# Swapping residues in an antibody against a bacterial SH3 domain protein

The starting design is an antibody Fv that sits on its target mainly through the three loops of its light chain. The target is a bacterial SH3 domain protein from Comamonadaceae. All structures and binding effects described here are computed, and none has been measured.

Target sequence: MRVLKRQGKWVQVQDFENDRGWVYAPLTSRTPYHIVKANVANIRTGPGTKYRVIARASRGDLLRTKAKKTGWVKVEQSNGQMGWMSKKLVWGW

Starting design: VH: DVQLQESGPGLVKPSQSLSLTCSVTGYSIFSSYSYSWIRQFPGNKLEWMGYIYSNGKTTFNPSLKSRFSITRDTSKNQFFLKLNSVTTEDTATYYCTRLDKELKVMAFWGQGTSVTVSS VL: DIQLTQTTSSLSASLGDRVTISCRASQDIDEVLNWYQQKPDGTVKLLIYYASDLYSGVPSRFTASGSGRDYSLAISNLEQEDIATYFCQQPIFFPLTFGGGTKLEIK

The two are predicted to dock like this:
């Protein structure tokens, strides 16, 4: 991908087929992130549905990846809140 | 308290377009919220038709995408549905809703308006 | 698409009873499930959001629970005003979907 321009934390990019789109700038860095694909995504105190829900994220939210366990990822919201999400709710690395 | 009221024709002929209005009243700022259209078929089945978000973007049920649109007029505190090329299978009661701002759930519903598609 | 199944389409109970209404999802929905009440006149109200949380103004005799694919709504001390059809609804993935409804009658 080739960077065309920047608007705040969003970067317009062009792929090898000349399609244009906007990508959140931290995704072009080496820091790993996840993007919420679910409409509503629970953030829990631990990696499992038995752990209490402490926050929720919305589709399109960008979360920093902090840790991984089978089926679950530990993420950090933009406000600094950390917790665990099911991998089914997100895309990323 | 927010109030939502659906309005529009109760009878539409097959192959025509259905247009409905949702009028939103109350002290809330209309454009700060997201809204939806839901319909209920004879036999009670509910179908989510789509959202219009506070930023004006929309998302639709894929089953309706090519026929369906949602628009709004923020100066009138109204949003609209348009459903093209209707058939008798579009006969339903149509509800408009407003999402709770923080929880993002369909917390506030209009009274519903009945629409029959018939020759 | 996520299908929600309410196997009981209608039930009948007496004033003061406790009833339980079930909803099963076609896949794990991570406790992201709402419950709605539709009165006979068509009025719809949100009762429960996110599997177990009571919406503002809803009587505490309504409770709900569940996990994975299996969810339930319980109504204690049934009152005449509870005559309604109850729907579960998942907001976790698009398209949003509803259960088929459970009609409650009080004899």
């Amino acid at each position: 991908m080739r960077v065309l321009k920047r608007q705040g934390k969003w970067v317009q990019v062009q792929d090898f087929e000349n399609d244009r789109g906007w990508v959140y700038a931290p995704l072009t860095s080496r820091t790993p992130y996840h993007i919420v694909k679910a409409n509503v995504a629970n953030i829990r105190t631990g990696p499992g549905t038995k752990y209490r829900v402490i926050a929720r994220a919305s589709r399109g939210d960008l979360l920093r990846t902090k840790a991984k366990k089978t089926g679950w990822v530990k993420v950090e919201q933009s406000n600094g809140q950390m917790g665990w999400m099911s991998k089914k709710l997100v895309w990323g690395w | 308290d927010v109030q939502l009221q659906e309005s529009g024709p109760g009878l539409v002929k097959p192959s025509q377009s259905l247009s409905l209005t949702c009028s939103v009243t109350g002290y809330s700022i209309f454009s700060s919220y997201s809204y939806s259209w839901i319909r209920q078929f004879p036999g009670n089945k509910l179908e989510w038709m789509g959202y219009i978000y506070s930023n004006g973007k929309t998302t639709f049920n894929p089953s309706l995408k090519s026929r369906f649109s949602i628009t709004r007029d923020t100066s009138k505190n109204q949003f609209f549905l348009k459903l093209n090329s209707v058939t008798t299978e579009d006969t339903a009661t149509y509800y408009c809703t407003r999402l709770d701002k923080e929880l993002k759930v369909m917390a506030f519903w209009g009274q519903g308006t009945s629409v029959t598609v018939s020759s | 698409d996520i299908q929600l199944t309410q196997t009981t389409s209608s039930l009948s109970a007496s004033l003061g009873d406790r009833v339980t209404i079930s909803c099963r999802a076609s896949q794990d929905i991570d406790e992201v499930l709402n419950w709605y009440q539709q009165k006979p006149d068509g009025t719809v109200k949100l009762l429960i959001y996110y599997a177990s949380d009571l919406y503002s103004g809803v009587p505490s005799r309504f409770t709900a629970s569940g996990s994975g694919r299996d969810y339930s709504l319980a109504i204690s001390n049934l009152e005449q005003e509870d005559i309604a059809t109850y729907f579960c609804q998942q907001p976790i993935f698009f398209p949003l979907t509803f259960g088929g409804g459970t009609k409650l009658e009080i004899k």

Antibody residues are marked HC (heavy chain) or LC (light chain) and numbered sequentially along each chain. Unmarked residues belong to the target.

In CDR-L1, LC D30 and LC E31 form salt bridges with R44, while LC V32 touches V40. LC Y50, in CDR-L2, rests against V40 and R56. CDR-L3, from LC P91 to LC F94, lies along K37, A38 and N39 and reaches R59 and L89. HC K104 adds a hydrogen bond to S58.

## LC F94→L

LC F94 lies against N39 and R59. What happens with leucine there? The prediction is essentially unchanged, so the starting design remains the current lead. Leucine touches only N39, suggesting that the aromatic ring is dispensable.

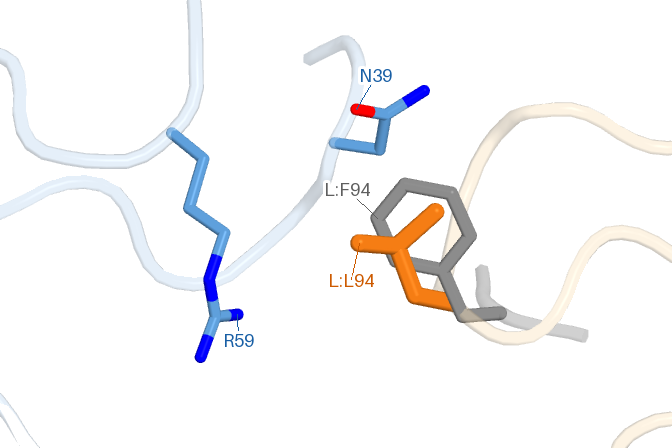
LC F94→L beside N39 and R59, with the old side chain gray, the new one orange and target residues blue. Dashes in these pictures mark polar contacts in a single prediction; the text goes by what most predictions agree on, which may be fewer bonds.

## LC Y50→P

How does proline fare where LC Y50 meets V40 and R56? The modelled interface deteriorates. A backbone hydrogen bond to R56 replaces both packing contacts, probably too little compensation for losing the broad ring.

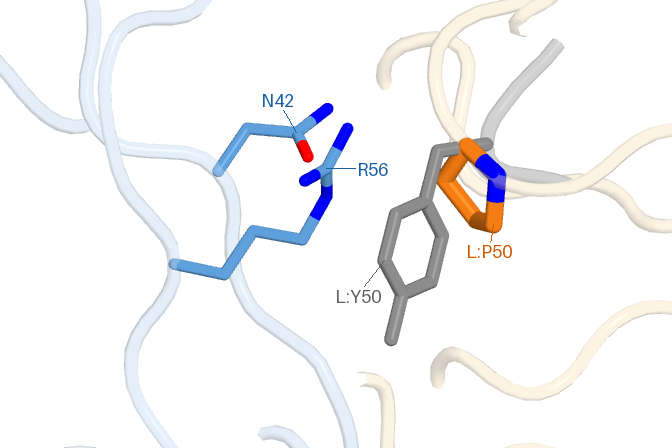
LC Y50→P near N42 and R56, with the old binder laid onto the new pose.

## LC P91→I

LC P91 hydrogen-bonds to N39 through its backbone. What does isoleucine change? This mutant comes out ahead in the prediction and becomes the current lead. The bond survives and the branched side chain reaches V40, plausibly burying more hydrophobic surface.

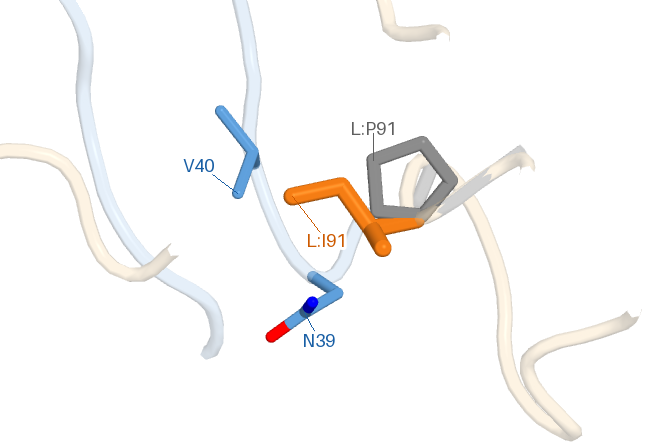
LC P91→I with N39 and V40.

## LC D30→Y and LC Y50→F

LC D30 bonds to N42 and R44, while LC Y50 covers V40 and R56. What if they become tyrosine and phenylalanine, respectively? The pair falls behind in the prediction.

LC Y30 keeps the backbone bond to N42, touches T49, S86, K88 and L89, and hydrogen-bonds to S86. LC F50 retains both neighbours. Losing aspartate's R44 salt bridge and side-chain bond to N42 may be the cost, but neither swap is tested alone.

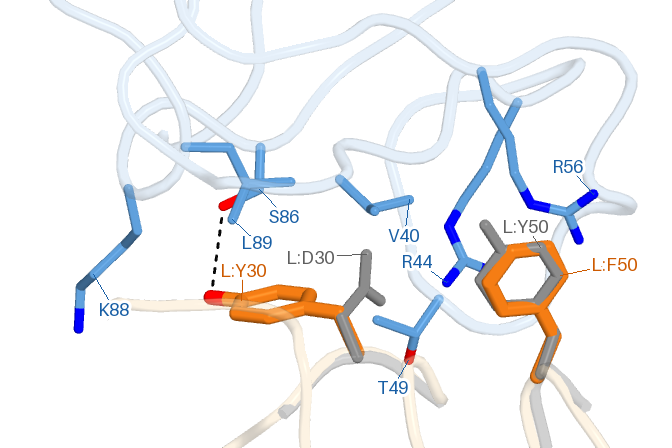
LC D30→Y and LC Y50→F among V40, R44, T49, R56, S86, K88 and L89.

## LC Y50→D

LC Y50 leans on hydrophobic V40 and positively charged R56. Would aspartate suit them? The modelled interface deteriorates sharply. Aspartate forms a salt bridge with R56 but leaves V40, so charge pairing seems a poor substitute for the ring's packing.

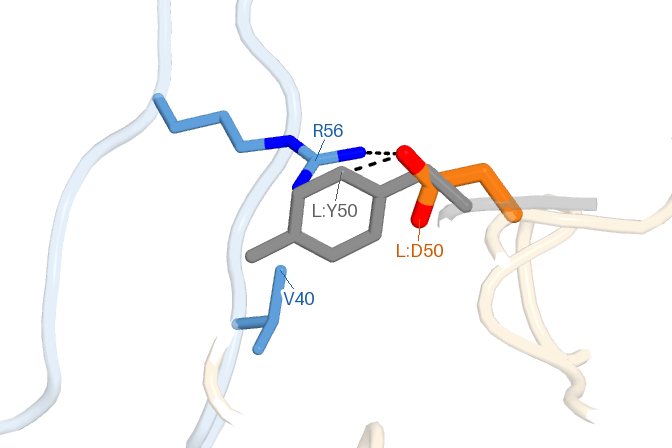
LC Y50→D beside V40 and R56.

## LC F94→K

What about lysine where LC F94 meets N39 and R59? It comes out far behind in the prediction, and the antibody cannot be placed with confidence. Repulsion from R59 is a possible cause, though there are no reliable contacts to inspect.

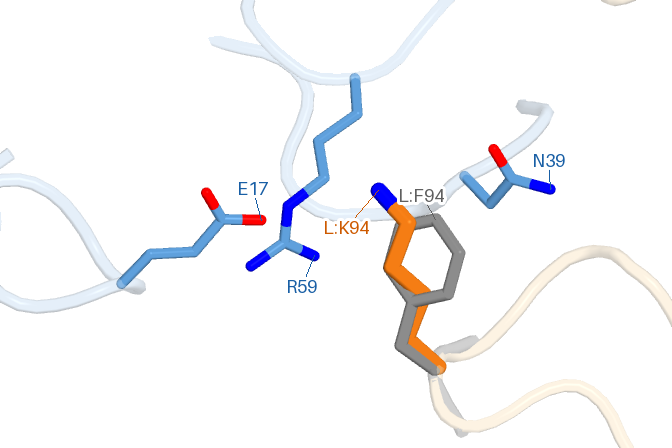
LC F94→K laid onto the earlier design's pose, near E17, N39 and R59.

## LC F93→Y

LC F93 nestles against K37, A38 and L89. Does adding a hydroxyl matter? It does: the modelled interface deteriorates. Tyrosine keeps A38 and L89 and hydrogen-bonds to the K88 backbone, but loses K37. Accommodating the polar tip may shift the ring.

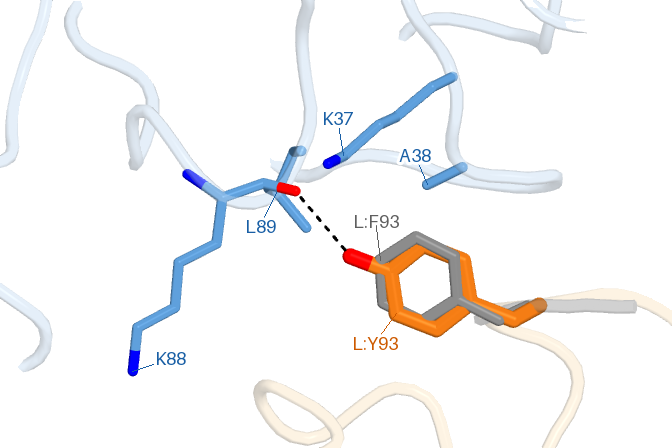
LC F93→Y among K37, A38, K88 and L89.

## LC I92→V

LC I92 shares a backbone-to-backbone hydrogen bond with N39 and touches L89. How does the smaller valine compare? The two finish about level in the prediction, and isoleucine stays. Valine keeps the bond but misses L89, a contact that apparently contributes little here.

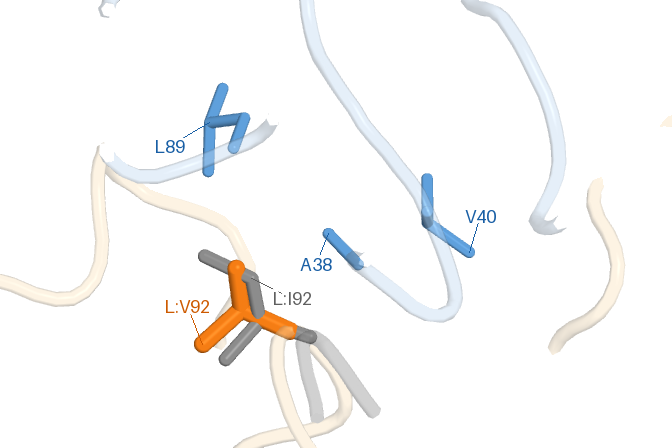
LC I92→V near A38, V40 and L89.

## LC I91→T

Can threonine stand in for LC I91, which bonds to N39 and contacts V40? This mutant comes out behind in the prediction. The backbone bond persists without the V40 contact, suggesting that threonine is too short or too polar.

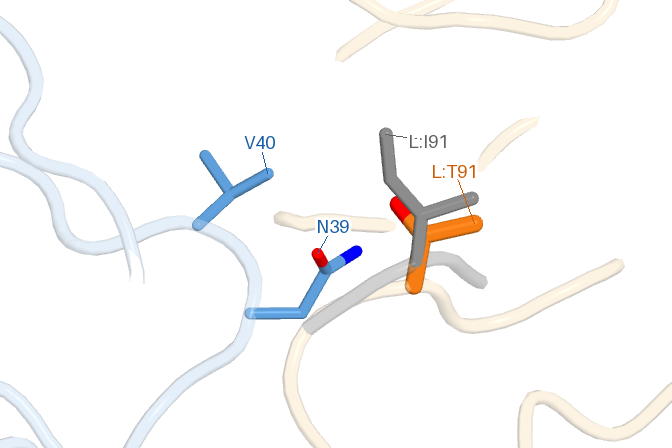
LC I91→T with N39 and V40.

## LC D30→E

LC D30 pairs with R44 and bonds to N42 through both backbone and side chain. What does a longer acid do? The modelled interface improves, and glutamate joins the current lead.

LC E30 gives up the side-chain bond to N42, keeps the other two interactions, and reaches T49 and K88. Elsewhere, LC D28 gains a backbone hydrogen bond to K88 and LC L96 meets N39. The extra carbon may let the loops settle while preserving the salt bridge.

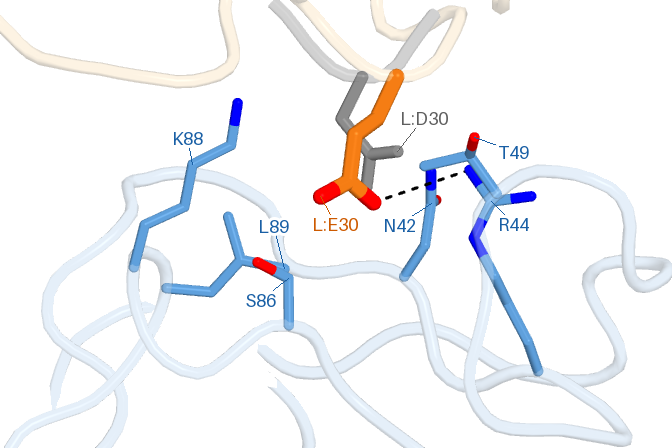
LC D30→E amid N42, R44, T49 and K88.

## LC I92→L and LC F94→L

LC I92 engages N39 and L89, and LC F94 touches N39 and R59. What if both become leucine? The double mutant moves ahead in the prediction, and both swaps carry forward.

The leucines keep the same partners, so the contacts do not explain the gain. LC F94→L was neutral earlier, but on a different background, which leaves the credit unassigned.

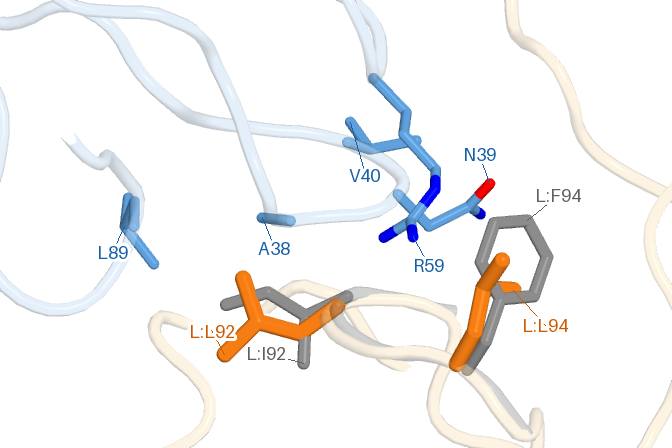
LC I92→L and LC F94→L with A38, N39, V40, R59 and L89.

## HC Y51→F

HC Y51, in CDR-H2, only grazes N39. Does removing its hydroxyl register? The modelled interface holds about steady, and tyrosine stays. Phenylalanine is similarly peripheral. LC I91 also loses its V40 contact, a caution against resting too much on that one interaction.

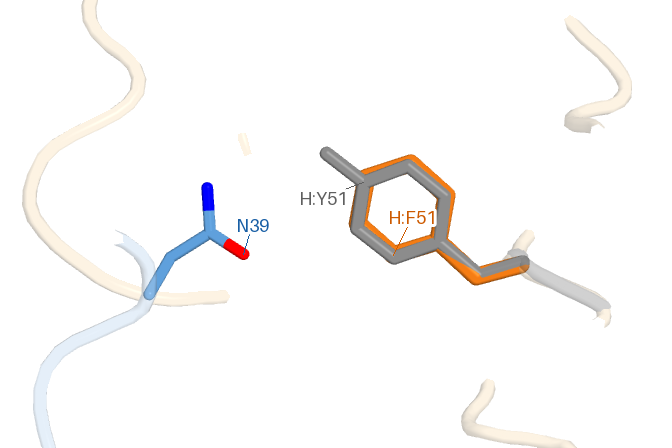
HC Y51→F near N39.

## LC Y50→K

How does lysine do in place of LC Y50, against V40 and R56? It lands far behind in the prediction, with no dependable bound arrangement. Removing the ring while putting a positive charge near R56 is probably responsible.

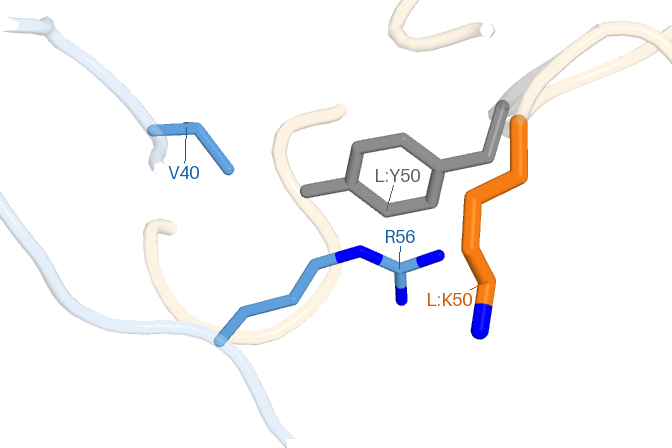
LC Y50→K laid onto the earlier design's pose, beside V40 and R56.

## HC Y51→D and LC I91→V

HC Y51 brushes N39, while LC I91 bonds to N39 and touches V40. What follows from aspartate at the first and valine at the second? The modelled interface deteriorates. HC D51 makes no lasting contact, and LC V91 keeps its backbone bond but misses V40. That echoes threonine, although either swap could be responsible.

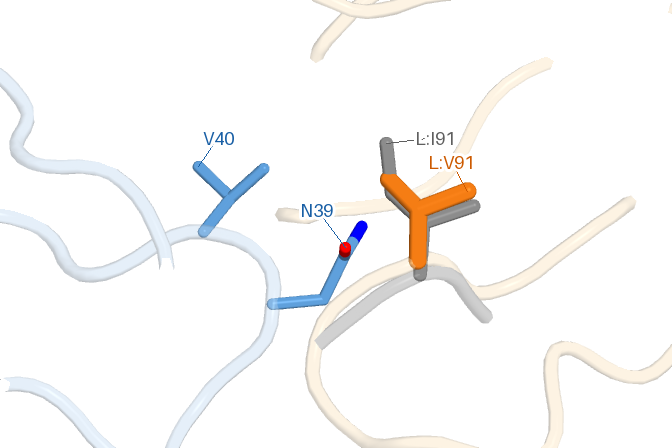
LC I91→V with N39 and V40.

## HC K57→Q

In the current lead, HC K57 of CDR-H2 forms salt bridges with D15 and D19. What happens with neutral glutamine? The prediction hardly moves, and lysine is retained. Glutamine has no stable partner, so those bridges may be worth little, perhaps because water competes for the charges.

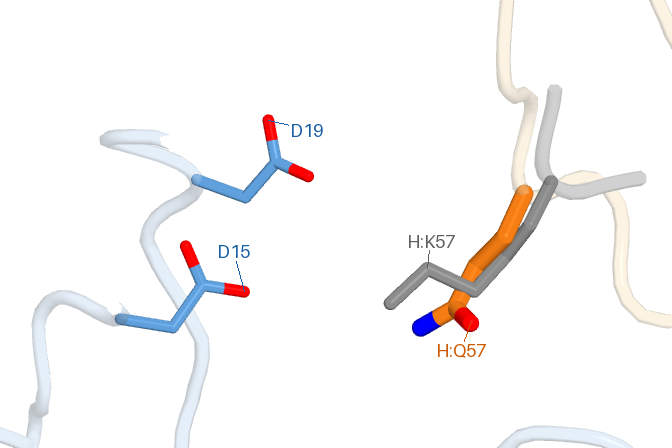
HC K57→Q beside D15 and D19.

## LC E30→D

LC E30 now contacts N42, R44 and T49. How does aspartate compare with the two leucines in place? The reversal comes out behind in the prediction. Aspartate keeps R44 and regains its side-chain bond to N42 but loses T49, while LC V32 and LC I91 both leave V40. Glutamate's length again appears to help seat the loops.

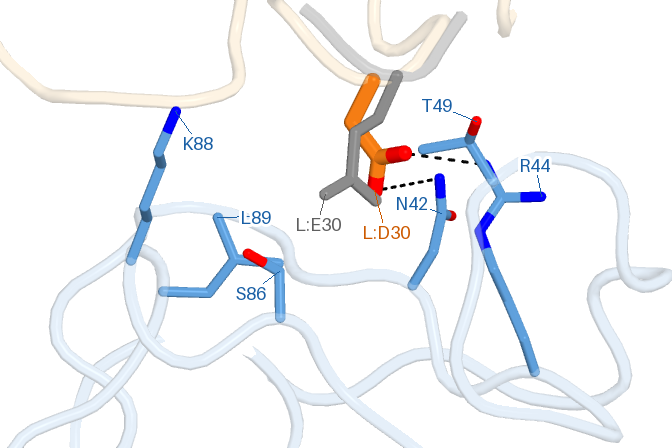
LC E30→D amid N42, R44, T49 and K88.

## HC T58→Q and LC E31→W

HC T58, in CDR-H2, has no consistent target contact, whereas LC E31 pairs with R44. What do glutamine and tryptophan, respectively, bring? The modelled interface deteriorates badly.

HC Q58 remains unengaged, LC W31 trades the salt bridge for contact with V53, and LC V32 loses V40. The missing charge pair is the likelier cause, though the swaps are not separated.

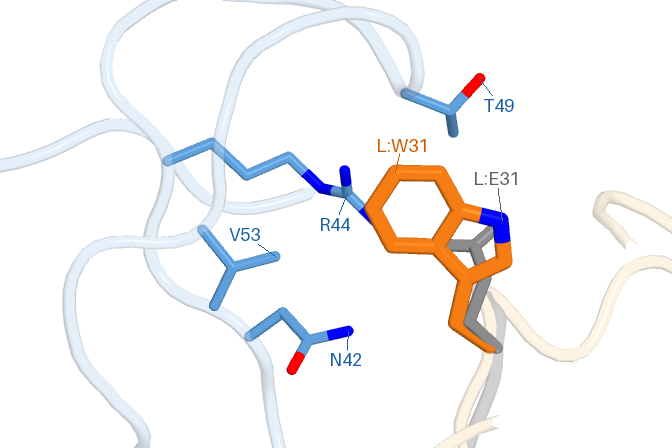
LC E31→W near N42, R44, T49 and V53.

## What this target wants from a binder

The best design carries LC D30→E, LC P91→I, LC I92→L and LC F94→L. It comes out far ahead of the start in the prediction, with a confidently modelled interface.

Final design: VH: DVQLQESGPGLVKPSQSLSLTCSVTGYSIFSSYSYSWIRQFPGNKLEWMGYIYSNGKTTFNPSLKSRFSITRDTSKNQFFLKLNSVTTEDTATYYCTRLDKELKVMAFWGQGTSVTVSS VL: DIQLTQTTSSLSASLGDRVTISCRASQDIEEVLNWYQQKPDGTVKLLIYYASDLYSGVPSRFTASGSGRDYSLAISNLEQEDIATYFCQQILFLPLTFGGGTKLEIK

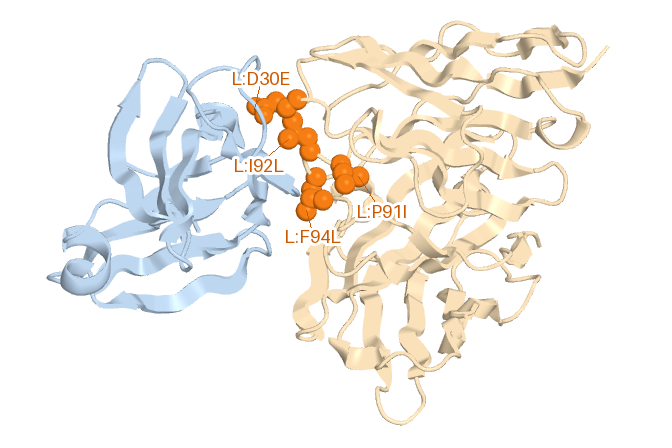
The final complex, with the target pale blue, the binder pale orange and side chains that differ from the start as orange spheres.

The predictions favor a light-chain interface that combines acids facing R44 with nonpolar packing around V40 and L89. Glutamate beats aspartate at LC 30, and LC E31 looks worth keeping. LC 50 appears to need an aromatic ring across V40 and R56.

In CDR-L3, the backbones of LC 91 and LC 92 hold N39. The favored side chains are isoleucine at LC 91, phenylalanine at LC 93, and leucines together at LC 92 and LC 94. The heavy chain seems more forgiving, at least of mild swaps at HC 51 and HC 57.

The predictions argue against lysine facing R56 or R59, proline or aspartate at LC 50, threonine at LC 91 and tyrosine at LC 93. They also suggest avoiding swaps that trade an R44 salt bridge for aromatic bulk, even when new contacts appear.